Side-chain replacements in an antibody Fv against a Bacillus GntR family transcriptional regulator

Target sequence: MELFKRTNLDKTELLLLYIMKELEADKAPVKLSYNQLQDYLRANRNTTSKAIKGLKEQGLLSVTVGQGKASNTYQLILGTKV

Starting antibody: VH: QVQLQESGPGLVKPSETLSLTCTVSGFSVSSYYSHWVRQAPGKGLEWLGVISTEGKTKYNTPFTSRLTISVDTSKNQFSLKLSSVTAADTAVYYCAREGQKALEHWGQGTLVTVSS VL: EIVLTQSPDFQSVTPKEKVTITCRASQSVINQLHWYQQKPDQSPKLLIKHAEFLQSGIPSRFSGSGSGTDFTLTINSLEAEDAATYYCQQHLELPLTFGQGTKLEIK

Folding the sequences together gives this model.
């Protein structure tokens, strides 16, 4: 519920955030291909990339780039816990 | 434009309460997490605490018994009270706004000297 | 709490040279590491957030890198106006903590 209150996220960023939460990427890193992410987001590659960068810039996501053709690994970082 | 400004007495006597106010403009104090940070002369930065948009607070461990952070939404301000001060509490005090999990905006700072 | 250790504590640098400042965390902060610049008698100014993202209005000669425990701030071609103290700060968990600072001076 606290994540839903972030008004500075666009719809794709918000959806990506909840997808990562559903996948429990806040508890352990999750390996995902770009095709899987595009499918979950129902979005093209540019829109997917923009959402990923948006979450990274806001400190909600960390991405470890895979070597060669390997999928990237994603880690969700939740907001400041008060 | 986003602005934060600290105000309060520059001199506080030992054992008394240090009281500061941060007046913000360009945003609502109720929409962002608000932080206090201090810096003793010639020393590094020390985080004091935070108040959330829901009014919950968290204080740095050495200050849990002496520090109170509060918000006044009608004045668009948040405040710091530090009780039982000593010379070790002499510092420049900064208020800061958290955005995107970073302290993106800071006040100019105000020096508070604790002296007899 | 997470301790941040910067290196070096102090550096005297010739203009136009490349400057590298490091920050080591006592445990992983993932990418939740920021860099601040503080000039004398001024408040800290956010330079780089989340290890690598340059703040708007900050010159492109500044860059950040790293993840986990080891982070680097780089100034590719030092300008005289870059003389300041630089702090790293972690935002993974409360309490927020800062490195001890790195003071840069111009030779």
């Amino acid at each position: 519920m606290e994540l839903f209150k972030r008004t500075n996220l666009d719809k794709t960023e918000l959806l990506l955030l909840y997808i990562m939460k559903e996948l429990e990427a806040d508890k352990a890193p999750v390996k995902l291909s770009y095709n899987q992410l595009q499918d979950y987001l129902r979005a093209n590659r540019n829109t997917t990339s923009k959402a990923i960068k948006g979450l990274k810039e806001q400190g909600l996501l960390s991405v470890t780039v895979g070597q060669g053709k390997a999928s990237n690994t994603y880690q969700l970082i939740l907001g400041t816990k008060v | 434009q986003v602005q934060l400004q600290e105000s309060g007495p520059g001199l506080v006597k030992p054992s008394e309460t240090l009281s500061l106010t941060c007046t913000v403009s360009g945003f609502s104090v109720s929409s962002y997490y608000s932080h206090w940070v201090r810096q003793a002369p010639g020393k590094g930065l020390e985080w004091l605490g935070v108040i959330s948009t829901e009014g919950k607070t968290k204080y740095n461990t050495p200050f849990t018994s002496r520090l109170t952070i509060s918000v006044d939404t009608s004045k668009n301000q948040f405040s710091l009270k530090l009780s039982s001060v000593t010379a070790a509490d002499t510092a420049v005090y900064y208020c800061a706004r958290e955005g995107q999990k970073a302290l993106e905006h800071w006040g100019q700072g105000t020096l508070v000297t604790v002296s007899s | 709490e997470i301790v941040l250790t910067q290196s070096p504590d102090f550096q005297s640098v010739t203009p136009k040279e490349k400057v590298t400042i490091t920050c080591r965390a006592s445990q992983s902060v993932i990418n939740q590491l920021h860099w601040y610049q503080q000039k004398p008698d001024q408040s800290p100014k956010l330079l780089i957030k989340h290890a690598e993202f340059l703040q708007s209005g900050i010159p492109s000669r500044f860059s950040g890198s790293g993840s986990g425990t080891d982070f680097t701030l780089t100034i590719n071609s030092l300008e005289a106006e870059d003389a300041a103290t630089y702090y790293c700060q972690q935002h993974l968990e409360l309490p927020l903590t800062f490195g001890q600072g790195t003071k840069l001076e111009i030779k």

The light chain starts out against the target's helical K56, E57 and Q58, the following stretch from G59 to S62, and Q75 and I77. The heavy chain mainly meets the target's tail, L78 to V82. Antibody residues are marked heavy or light, unmarked residues are the target's, and numbering is sequential along each chain. All structures and changes in binding here are computed, not measured.

1. Does light Q32E + light K49G hurt or help binding? Light Q32 hydrogen-bonds to the G59 backbone and touches I77, while light K49 rests against E57. The pair is predicted to hurt badly, and no reliable pose emerges. One possible reason is that glutamate cannot donate a hydrogen bond as glutamine can.

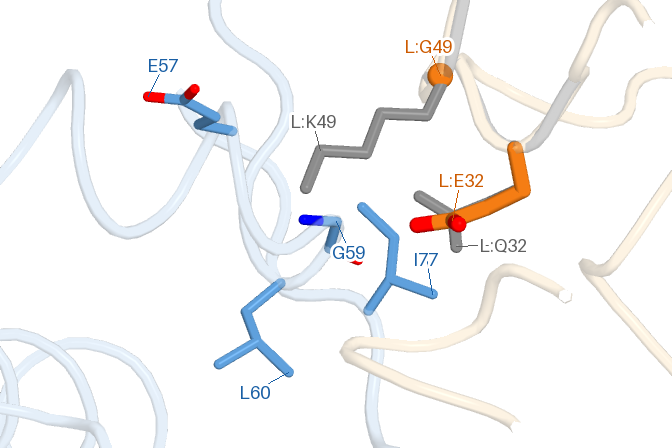
Light Q32E + light K49G laid onto the earlier pose near E57, G59 and I77, with old side chains gray, new ones orange and target residues blue. Dashes in these pictures mark polar contacts in a single prediction; the description keeps to bonds found in a majority of the models.

2. Would heavy Y33M + light N31Y be a gain or a loss? Heavy Y33 lies against T80 and V82, and light N31 hydrogen-bonds to the L61 backbone. A large predicted loss. Methionine keeps both contacts, but the new tyrosine bonds to the V63 backbone instead, and light I30 leaves I77. The bulkier ring may shift the loop along the target's strand.

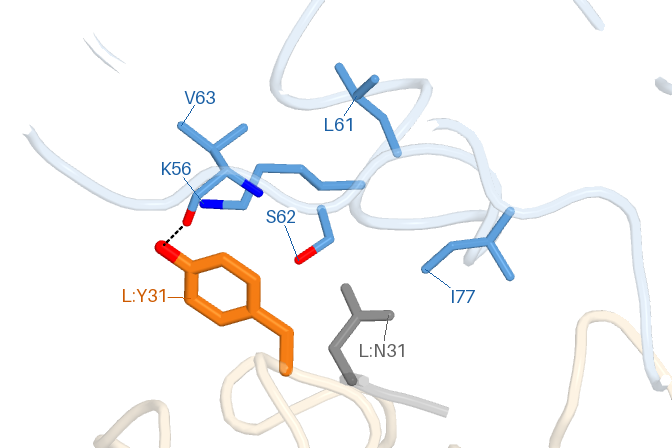
Light N31Y beside K56, L61, S62 and V63.

3. What happens with heavy Y33D + light L94W? Both original residues touch T80 and V82. Predicted binding improves, and this variant becomes the working design. Aspartate only grazes V82, while tryptophan keeps both contacts and adds a hydrogen bond to the K81 backbone. That may outweigh hydrogen bonds lost elsewhere, though neither replacement is tested alone.

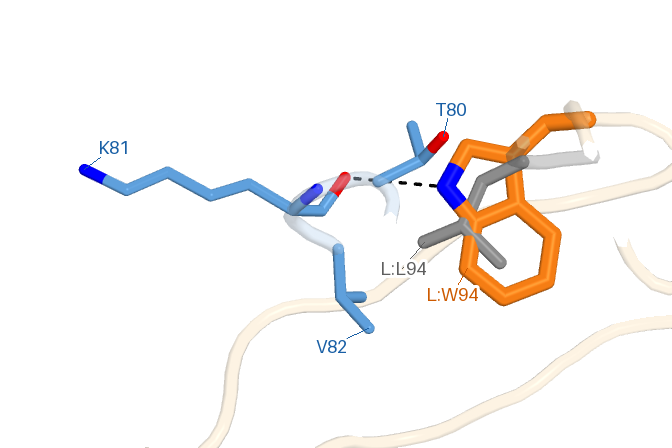
Light L94W beside T80, K81 and V82.

4. How does light H50N + light W94S affect complex formation? Light H50 bonds to the E57 backbone and touches Q58 and G59, while light W94 covers T80 and V82. Complex formation is predicted to be disfavoured. Both smaller residues make backbone hydrogen bonds but lose their packing, and several heavy residues let go of V82. Polar contacts gained elsewhere apparently cannot compensate.

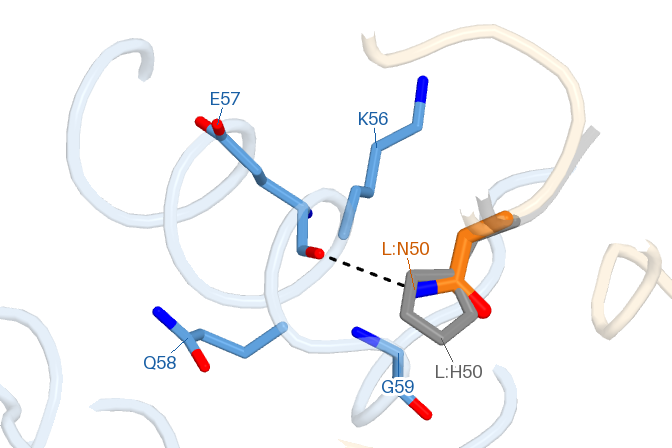
Light H50N beside E57, Q58 and G59.

5. Does heavy K101F + light W94L hurt or help? Heavy K101 now hydrogen-bonds to the backbones of G59 and I77, and light W94 to that of K81. The pair is predicted to help, and both replacements are carried forward. Phenylalanine settles among R6, T7, L60, L78 and G79, while leucine keeps T80 and V82 without the K81 bond. Filling that partly nonpolar hollow probably explains the gain.

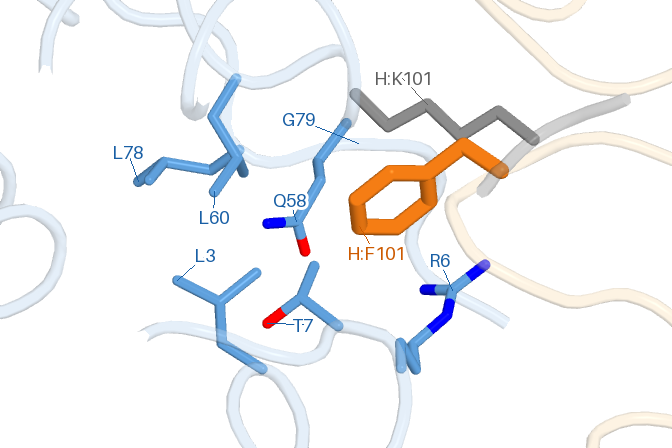
Heavy K101F among R6, T7, L60, L78 and G79.

6. Is heavy K58N + light I30T a gain or a loss? Heavy K58 just brushes V82, and light I30 leans on I77. A large predicted loss, with no dependable model of the complex. Smaller, more polar threonine may cover I77 poorly, but there are no contacts to confirm this.

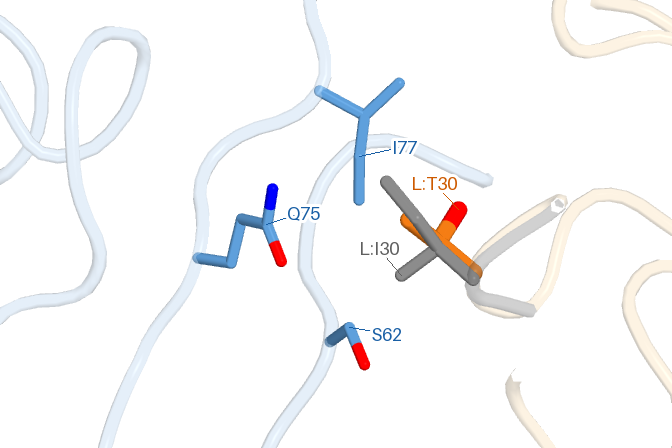
Light I30T laid onto the earlier pose near S62, Q75 and I77.

7. What becomes of binding with heavy T57I + light F53H? Heavy T57 hardly reaches V82, while light F53 lies across the target's K53, K56 and E57. Predicted binding gets much weaker. Isoleucine stays peripheral, and histidine touches only E57. Reduced helix coverage may contribute, but the contacts do not explain so large a drop.

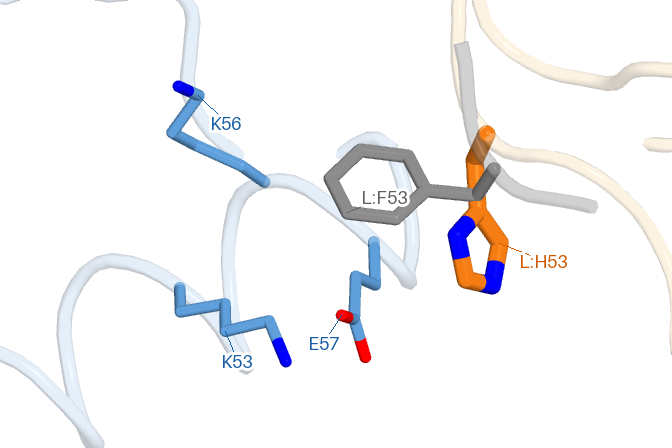
Light F53H beside the target's K53, K56 and E57.

8. What does heavy F101Q + light Q32S do to complex formation? Heavy F101 fills the hollow by L60, and light Q32 bonds to the G59 backbone. The complex is predicted to be less favoured. Glutamine bonds to the I77 and G79 backbones but gives up most of the ring's packing, and serine loses G59. Either loss could be responsible.

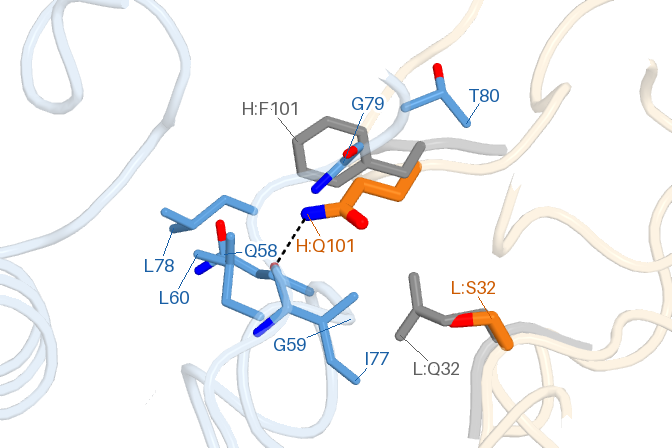
Heavy F101Q + light Q32S near G59, L60, I77 and G79.

9. Does heavy F101R + light F53Y hurt or help? Heavy F101 touches R6, L60 and their neighbours, and light F53 spans the helix. The pair is predicted to hurt greatly. Arginine finds backbone hydrogen bonds but brings positive charge close to R6, whose salt bridge with heavy D33 disappears. Tyrosine keeps K56 and E57. Repulsion from R6 plausibly contributes.

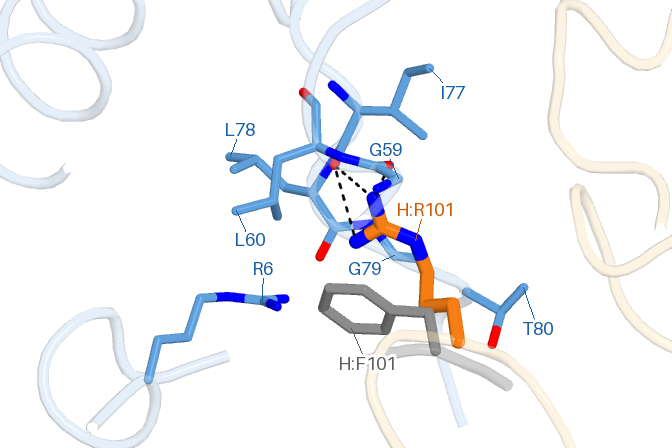
Heavy F101R near R6, G59, I77 and L78.

10. Would heavy Q100S + light F53E bring a gain or a loss? Heavy Q100 touches Q58 and pairs backbone to backbone with R6, while light F53 covers the target's K53, K56 and E57. A large predicted loss. Serine bonds to Q58 but loses R6, and glutamate sits beside E57, where the like charges probably repel.

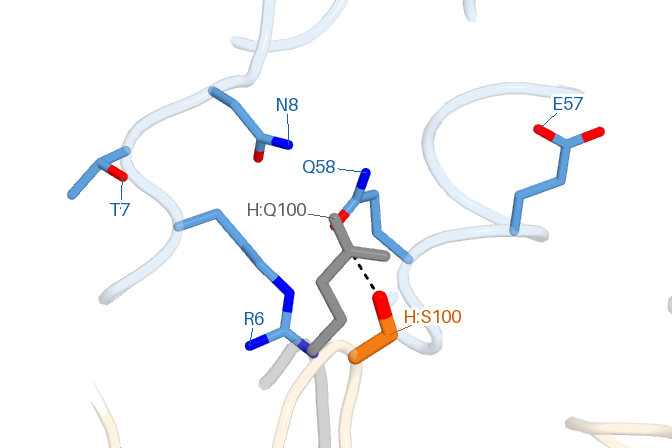
Heavy Q100S near R6, E57 and Q58.

11. What happens if we go with heavy D33Y + light H91Q? Heavy D33 forms a salt bridge with R6, and light H91 skims T80. Predicted binding improves, making this the working design. Tyrosine hydrogen-bonds to E2 and lies against E2, R6 and V82, while glutamine stays marginal at T80. The ring's broader contact seems the likelier cause, though the two replacements are not separated.

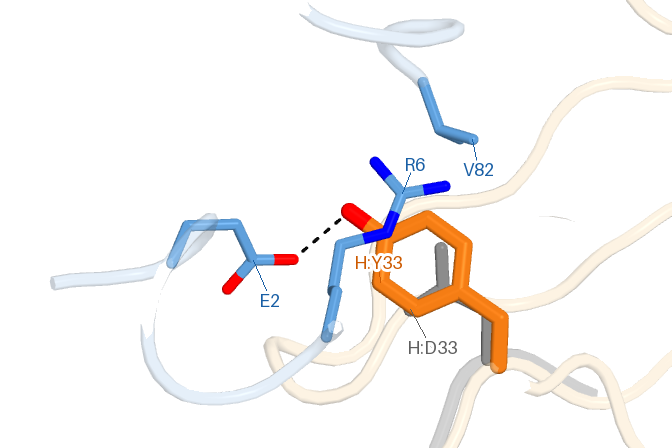
Heavy D33Y among E2, R6 and V82.

12. How does complex formation respond to light Q32N + light K49R? Light Q32 bonds to the G59 backbone, and light K49 now scarcely meets E57. It is predicted to be strongly disfavoured. Asparagine keeps I77 but loses G59, and arginine bonds to the Q58 backbone. Bonds from heavy Q100 to R6 and light N31 to L61 also vanish, suggesting a shifted fit.

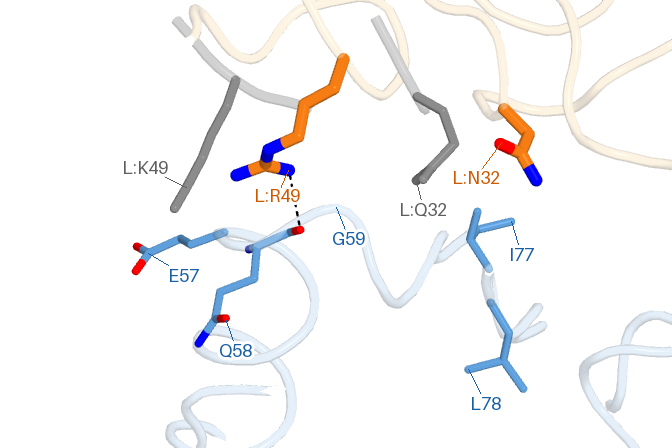
Light Q32N + light K49R near E57, Q58, G59 and I77.

13. Does heavy Y33F + light F53S hurt or help? Heavy Y33 bonds to E2 and touches R6 and V82, while light F53 lies along the helix. Neither: predicted binding is about the same, and the working design stays. Phenylalanine keeps the packing without the hydrogen bond, and serine touches only E57. Both the tyrosine hydroxyl and the light-chain ring seem dispensable, unless opposing effects cancel.

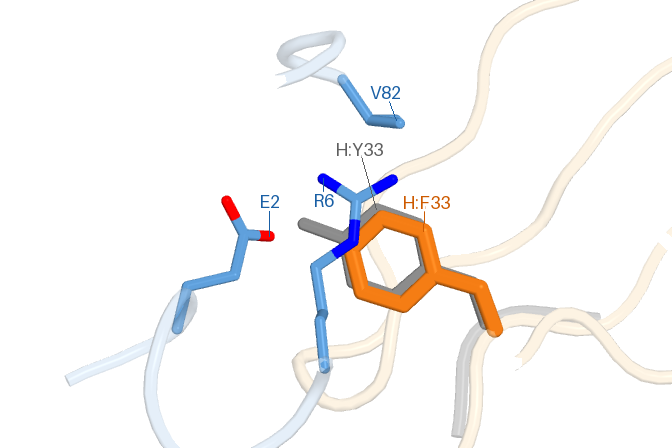
Heavy Y33F among E2, R6 and V82.

14. Is light N31R + light K49N a gain or a loss? Light N31 bonds to the L61 backbone and touches S62, while light K49 grazes E57. A large predicted loss, without a trustworthy pose. Arginine may be too long to reproduce asparagine's close fit against the strand.

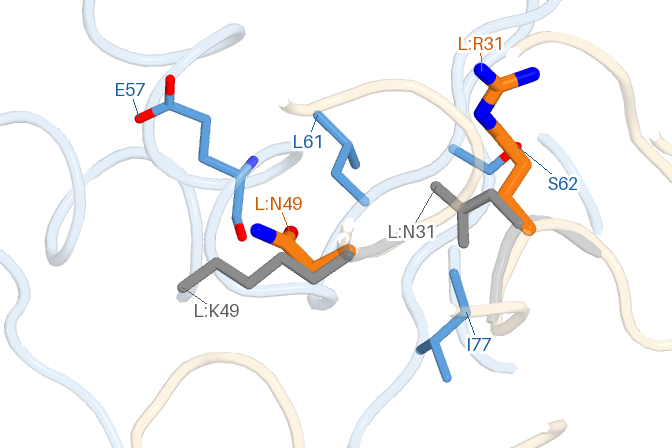
Light N31R + light K49N laid onto the earlier pose near E57, L61 and S62.

15. What happens to binding with heavy T53K + light E52Y? Heavy T53 hydrogen-bonds to E2, and light E52 forms a salt bridge with K56. Predicted binding gets far weaker. The pose is too uncertain to read, but disrupting these polar contacts is a reasonable explanation.

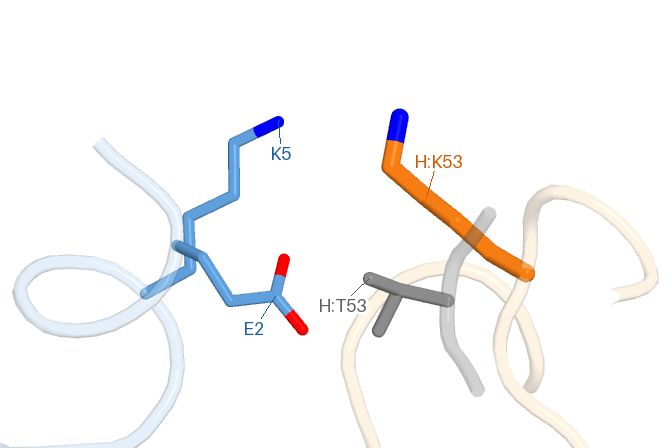
Heavy T53K laid onto the earlier pose near E2 and K5.

The best design overall is variant 11: VH: QVQLQESGPGLVKPSETLSLTCTVSGFSVSSYYSHWVRQAPGKGLEWLGVISTEGKTKYNTPFTSRLTISVDTSKNQFSLKLSSVTAADTAVYYCAREGQFALEHWGQGTLVTVSS VL: EIVLTQSPDFQSVTPKEKVTITCRASQSVINQLHWYQQKPDQSPKLLIKHAEFLQSGIPSRFSGSGSGTDFTLTINSLEAEDAATYYCQQQLELPLTFGQGTKLEIK

Its modelled interface is confident, and its predicted binding is far better than the starting antibody's. Because heavy Y33 and light L94 are both restored, it differs from the start only by heavy K101F + light H91Q.

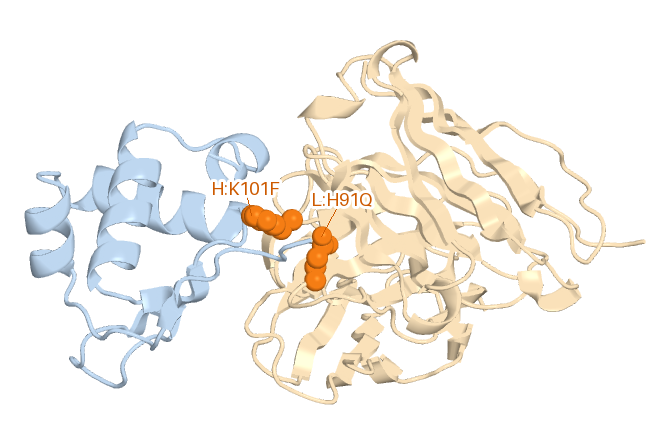
The whole final complex, with the target pale blue, the antibody pale orange and side chains that differ from the start as orange spheres.

What does this target want from a binder? The predictions favour phenylalanine at heavy 101, among L3, R6, T7, L60 and G79, and an aromatic ring at heavy 33 against E2, R6 and V82. They favour keeping light N31, light Q32 and light H50, whose side chains reach the target's backbone between E57 and L61. Nonpolar side chains suit light 30, against I77, and light 94, against T80 and V82. Heavy Q100 by R6 and Q58, heavy T53 by E2 and light E52 by K56 also appear worth keeping.

The predictions argue against positive charge at heavy 101, negative charge beside E57, bulky residues at light 31 and shorter or acidic ones at light 32. Light 53 is less clear, since serine is tolerated in one pairing. Every variant changes two residues, so each single-position preference remains an inference.